Point mutations in a minibinder directed at a DUF2508 family protein

The target was a DUF2508 family protein from Tissierellia, possibly a single domain of it.

Target sequence: MANIIASKFKGEEKTEEQEIIESLRKAEREWKDKEEYFQYVTEPDLIDYAIYQLEASKIKYMYLLKKVKEIK

Starting binder sequence: MSEREELEERLERLEEQLEQYEEMLEERREMYAEITEEIEEGPSPELLELQERIMEIIFAIEYIIFVLKRAIAGVKEELQ

Every structure and every statement about binding below comes from prediction, and nothing was measured experimentally.

The first mutant, L68R, scored below the starting design, which served as the reference, the best design so far. The mutation replaced a hydrophobic side chain in the binder's second helix with a long, positively charged one. Neither design could be placed on the target with confidence, so no particular contact could be held responsible.

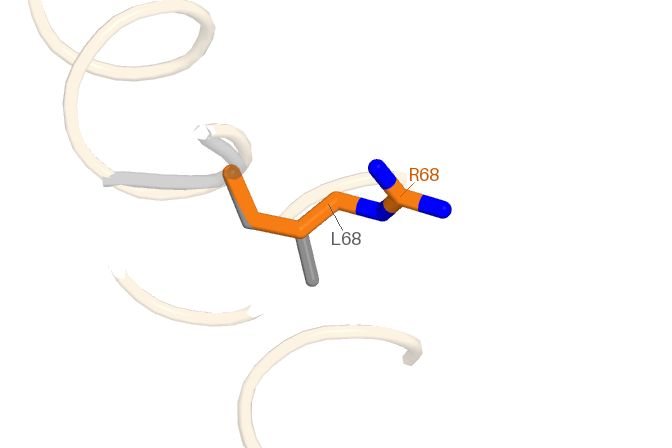
L68R, with the old binder superposed on the new pose and no target residue near enough to draw; in close-ups the old side chain is gray, the new one orange and target residues blue. Each close-up shows one of several predicted models, with close polar atoms joined by dashes; a bond that most other predictions lack is treated as absent in the text.

R13I, in the binder's first helix, also scored below the reference. Isoleucine is short, branched and nonpolar, and cannot form the salt bridges open to arginine. Whether that mattered was unclear, since the binding mode was uncertain with either residue.

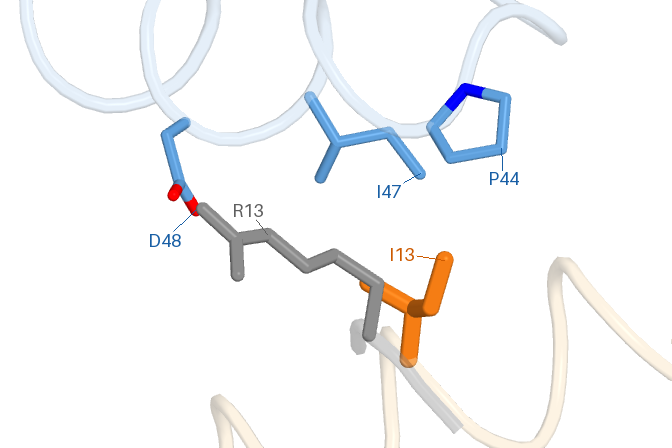
R13I, shown with target residues P44, I47 and D48.

One turn earlier in the same helix, R10M gave a score below that of the reference. Methionine preserves much of arginine's length and flexibility but lacks its charge and hydrogen-bond donors. The prediction offered no dependable contacts against which to judge that exchange.

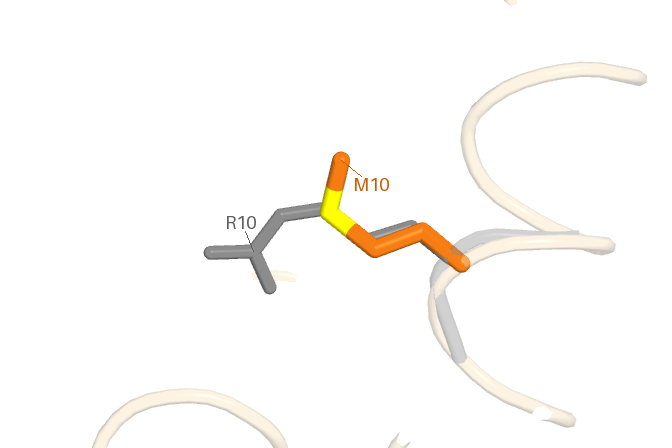
R10M, with the old binder superposed on the new pose and no target residue within drawing range.

The same substitution at binder position 13, R13M, scored below the reference, and its pose was again unreliable. Both a branched and a flexible hydrophobic residue had now done less well than arginine, which suggested that its charged end was useful here.

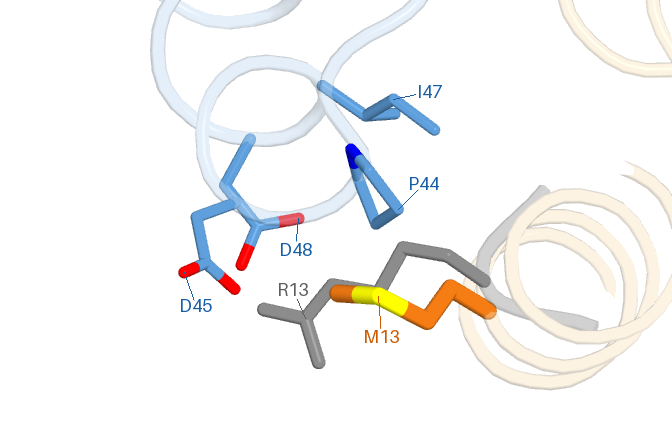
R13M beside target residues P44, D45, I47 and D48.

With R10Y, the design fell below the reference. Tyrosine offers an aromatic surface and a hydroxyl that can form hydrogen bonds, but it is neutral and far less flexible than arginine. These properties did not lead to a well-defined complex.

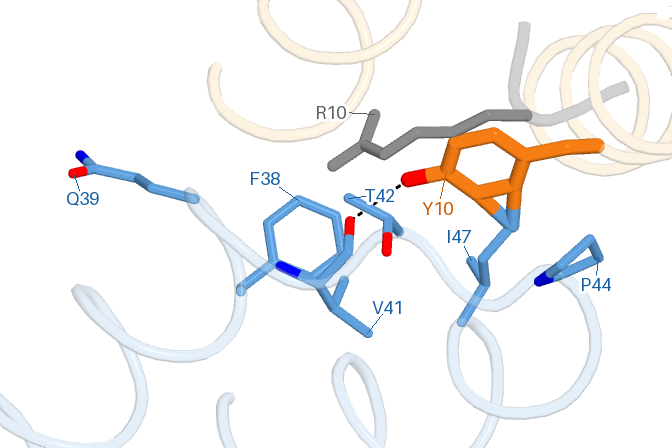
R10Y among target residues F38, Q39, V41, T42, P44 and I47.

The L68E mutant scored below the reference and had no trustworthy placement on the target. Since charges of both signs had lowered the score at this binder position, the loss of leucine's hydrophobic surface was a more plausible cause than the sign of the charge.

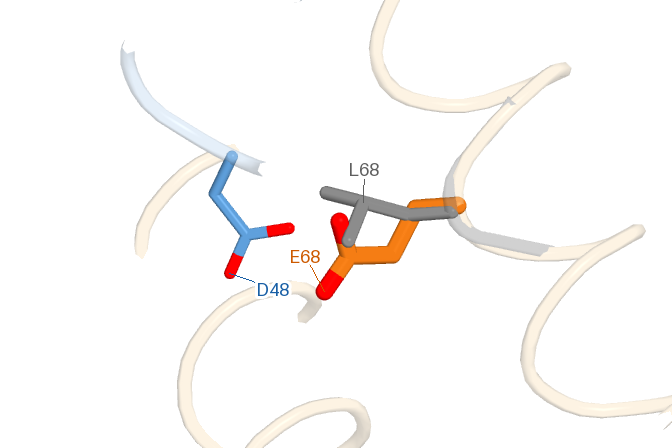
L68E and target residue D48, with the old binder superposed on the new pose.

A71F, in the binder's second helix, came in below the reference. Replacing a methyl group with a benzyl group can fill a cavity, but it can also hold two surfaces apart. With the docking unresolved, crowding remained only a possibility.

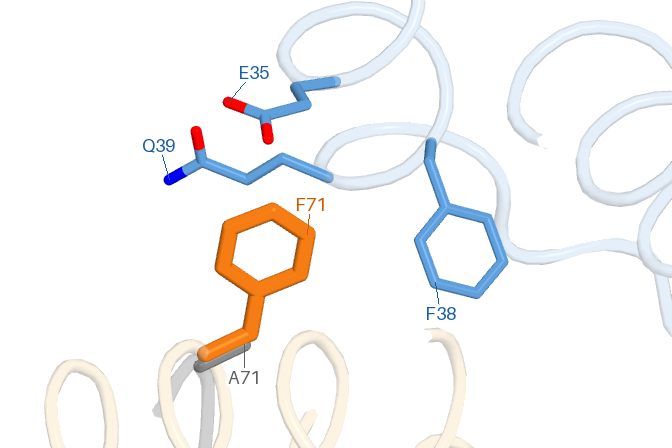
A71F near target residues E35, F38 and Q39, with the old binder overlaid on the new pose.

The mutation Y63F left the design scoring below the reference. It kept the aromatic ring in the binder's second helix and removed only the hydroxyl. This pointed to a role for that polar group, although the predicted pose was too uncertain to identify a partner.

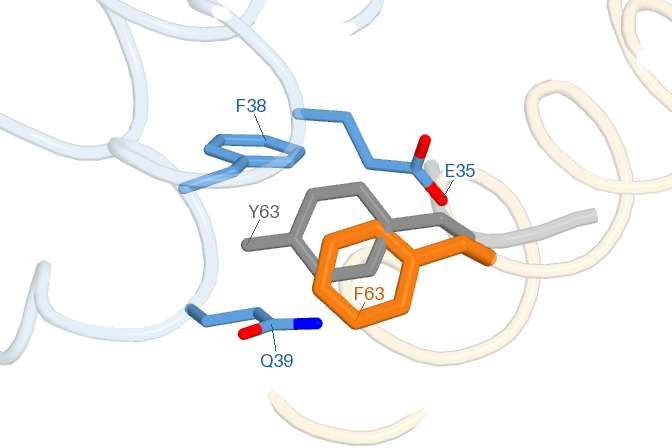
Y63F with target residues E35, F38 and Q39, the old binder being overlaid on the new pose.

At the neighbouring binder position, I64E scored below the reference. A carboxylate is costly to bury where a hydrophobic side chain would fit, whether between the binder's helices or against the target. No reliable interface emerged to show whether that cost applied.

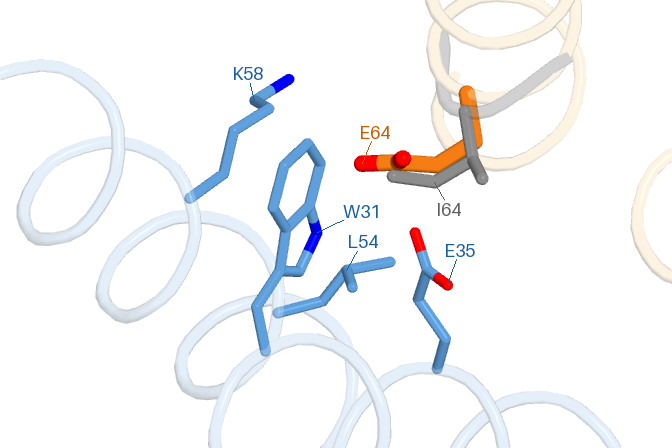
I64E with target residues W31, E35, L54 and K58, and the old binder superposed on the new pose.

L14Y, in the binder's first helix, likewise ended below the reference. Tyrosine retains much of leucine's hydrophobic character but needs more room and carries a polar tip. The orientation on the target stayed ambiguous, leaving the effects of size and polarity unseparated.

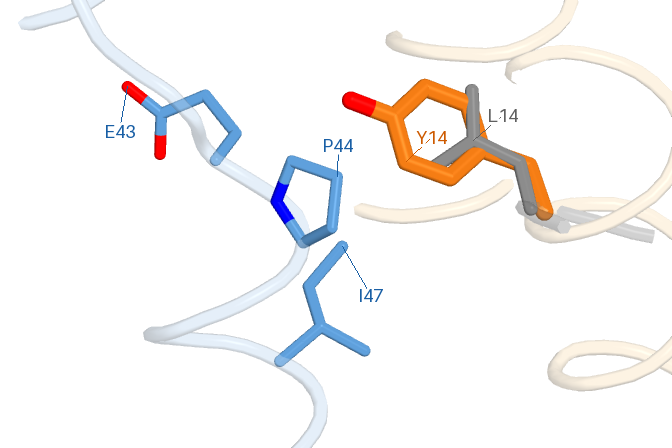
L14Y beside target residues E43, P44 and I47, with the old binder overlaid on the new pose.

The score for V67F was below that of the reference. Like A71F one turn away, it enlarged a small nonpolar side chain in the binder's second helix without settling the pose. Together they hinted that this face had little use for extra aromatic bulk.

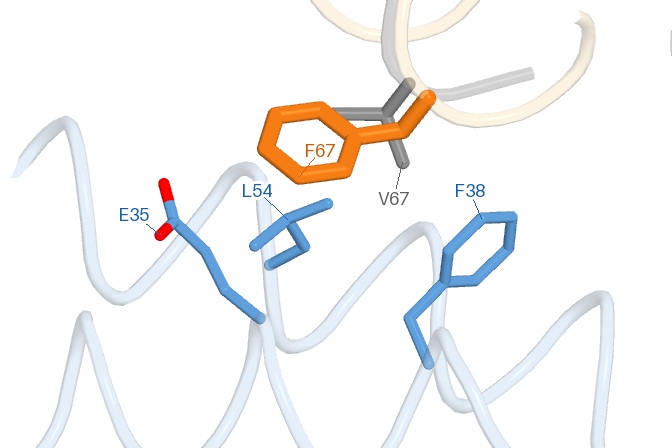
V67F, shown with target residues E35, F38 and L54.

R13V scored below the reference, again without a credible binding mode. Valine is a poor helix former, but methionine is a good one and had also lowered the score. What isoleucine, methionine and valine had in common was the loss of the binder's positive charge at this position.

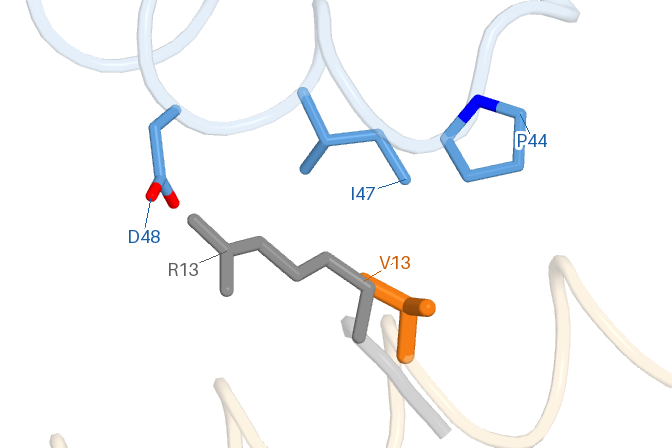
R13V next to target residues P44, I47 and D48.

R70N scored about level with the reference and was not carried forward. Shortening and neutralizing this side chain in the binder's second helix left the pose as uncertain as before. This arginine appeared to matter less than those at binder positions 10 and 13.

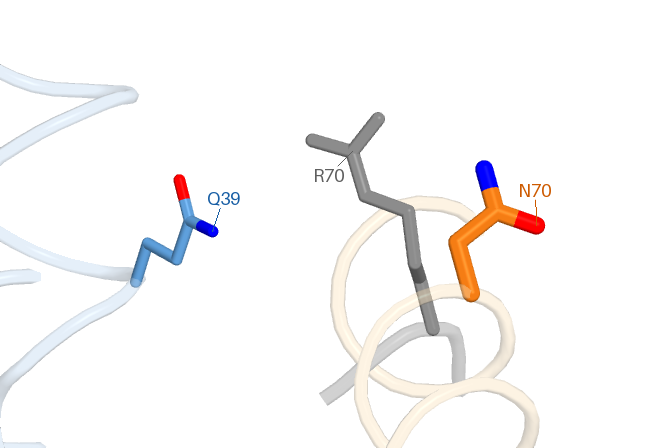
R70N and target residue Q39.

Y63N placed the design below the reference, with its docking still undetermined. Asparagine can form hydrogen bonds but has neither the ring nor the reach of tyrosine. Read alongside Y63F, the result suggested that this binder position benefited from having the ring and the hydroxyl together.

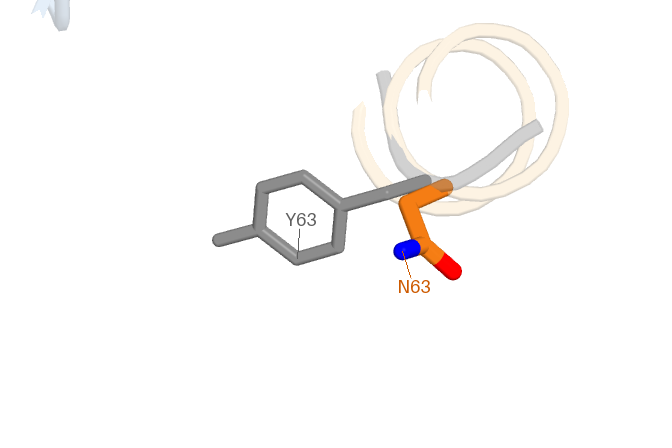
Y63N, with the old binder overlaid on the new pose and no target residue close enough to show.

Reversing a binder charge through R10E gave a score below the reference. No firm contacts were available to explain it. Hydrophobic, aromatic and acidic replacements had all fared less well, implying that something particular to arginine, perhaps its charged, hydrogen-bonding guanidinium group, suited this position.

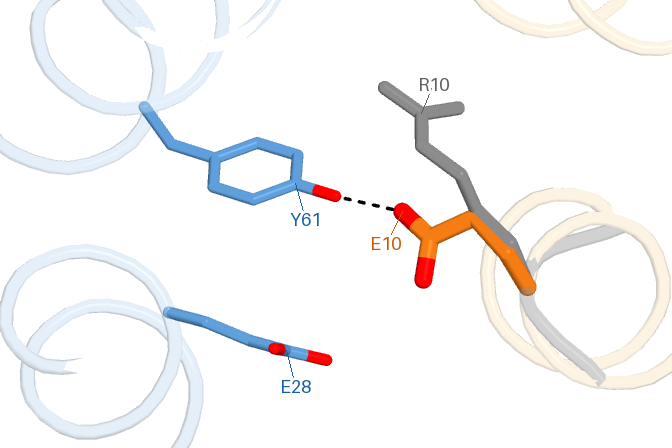
R10E with target residues E28 and Y61, and the old binder superposed on the new pose.

The Q17N mutant scored far above the reference and took its place. With glutamine at this position in the binder's first helix, the complex had been poorly defined. With asparagine it was predicted confidently, and N17 formed a hydrogen bond to target D48 while resting against target I51. The two side chains end in the same amide and differ by a single methylene group, so the gain probably came from geometry. The shorter one may have presented its amide at a suitable distance from the carboxylate while letting the helix lie close to the hydrophobic I51. Because the earlier pose was unreliable, these local contacts could be only a partial explanation of so large a change.

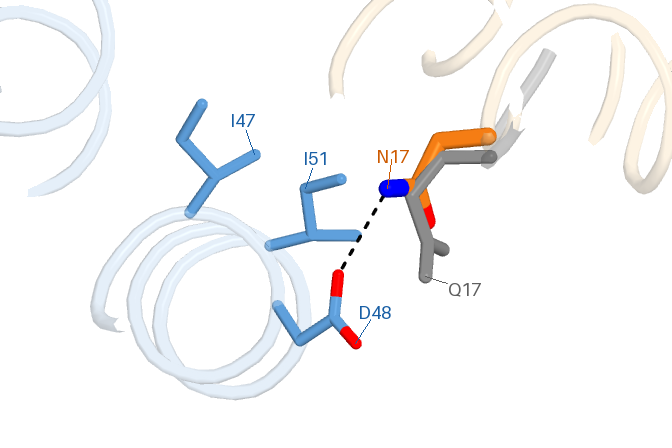
Q17N with target residues I47, D48 and I51.

E9A, made on the Q17N background, scored above the reference and was retained. In the binder's first helix, E9 had lain against target P44, with its negative charge close to that of target D45. Alanine kept only a glancing contact with P44 but removed the pairing of like charges, so relief from repulsion probably outweighed the lost packing. Alanine's preference for helices may also have helped. New contacts appeared in the binder's second helix as well: binder E52 formed a salt bridge with target K66, binder A60 met target I59, and binder L68 met target I51. Their distance from the mutation suggested that the binder as a whole had settled differently on the target.

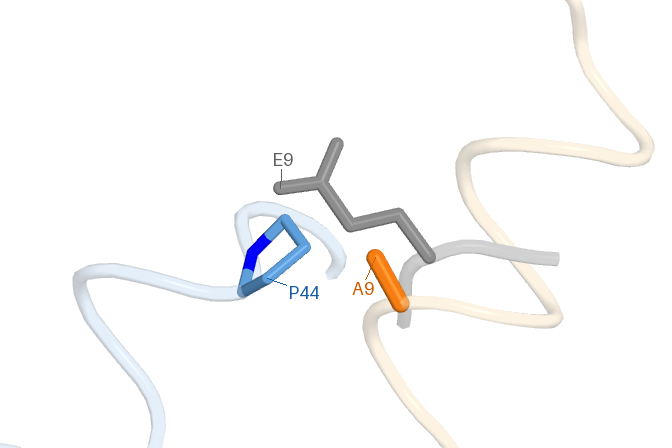
E9A beside target residue P44.

Added to Q17N and E9A, I61K scored above the reference and became the new one. The isoleucine, in the binder's second helix, had made no consistent contact with the target. Lysine lay along target E55 and formed a salt bridge with it. Its hydrocarbon stem can pack against a neighbour while its amino group reaches a carboxylate, which probably explained the gain in predicted binding. A position that had contributed little to the interface now complemented an acidic residue of the target.

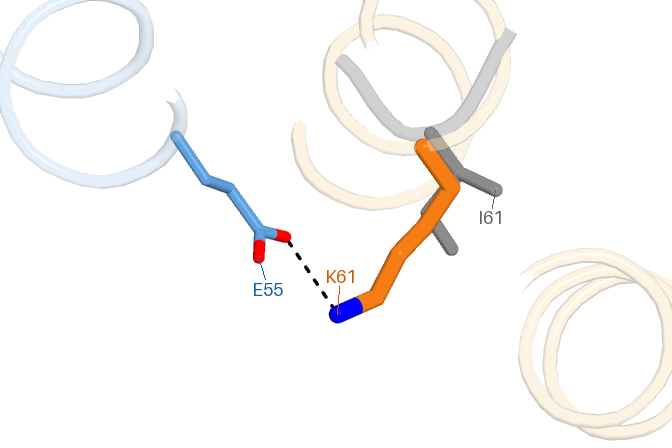
I61K and target residue E55.

The best design overall carried Q17N, E9A and I61K. It scored far above the starting design, and its predicted interface was confident.

Final binder sequence: MSEREELEARLERLEENLEQYEEMLEERREMYAEITEEIEEGPSPELLELQERIMEIIFAKEYIIFVLKRAIAGVKEELQ

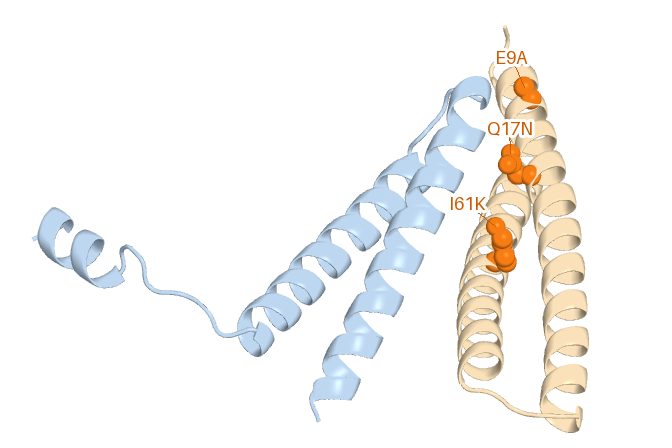
The whole final complex, with the target pale blue, the binder pale orange and the side chains that differ from the start as orange spheres.

In this model, the predictions favored a binder that covered the target's hydrophobic residues F38, I47, I51, L54 and I59 with nonpolar side chains of modest size. Binder L14 lay against target F38 and I47, I64 against L54 and E55, V67 against F38 and L54, and L68 against I51. The binder's A60 and A71 fitted against target I59 and F38, respectively. Charges at binder positions 64 and 68, and aromatic rings at 14, 67 and 71, appeared best avoided. Those mutants were compared before a confident pose existed, so desolvation and crowding are explanations inferred from the final interface.

Around this patch, the predictions favored polar groups of matching charge and reach. Target D48 was met by the short amide of binder N17 and a salt bridge from R13. Binder R10 lay over target I47 and hydrogen-bonded to the backbone of V41 in a target loop, and both arginines outscored every replacement tried. Binder Y63 set its ring among target W31, E35, L54 and K58 and hydrogen-bonded to W31 and E35, consistent with a need for the complete tyrosine side chain. Target E55 paired with binder K61 and formed a hydrogen bond with Y21, which also covered target I51, while the binder's E52 and E56 formed salt bridges with target K66. Binder positions 21, 52, 56 and 60 were never varied, so their preferences rest on the modelled contacts alone.

The predictions therefore favored a compact hydrophobic face, hydrogen-bond donors and positive charges opposite target D48 and E55, acidic residues opposite target K66, and a small neutral residue in place of a carboxylate at binder position 9, next to target D45.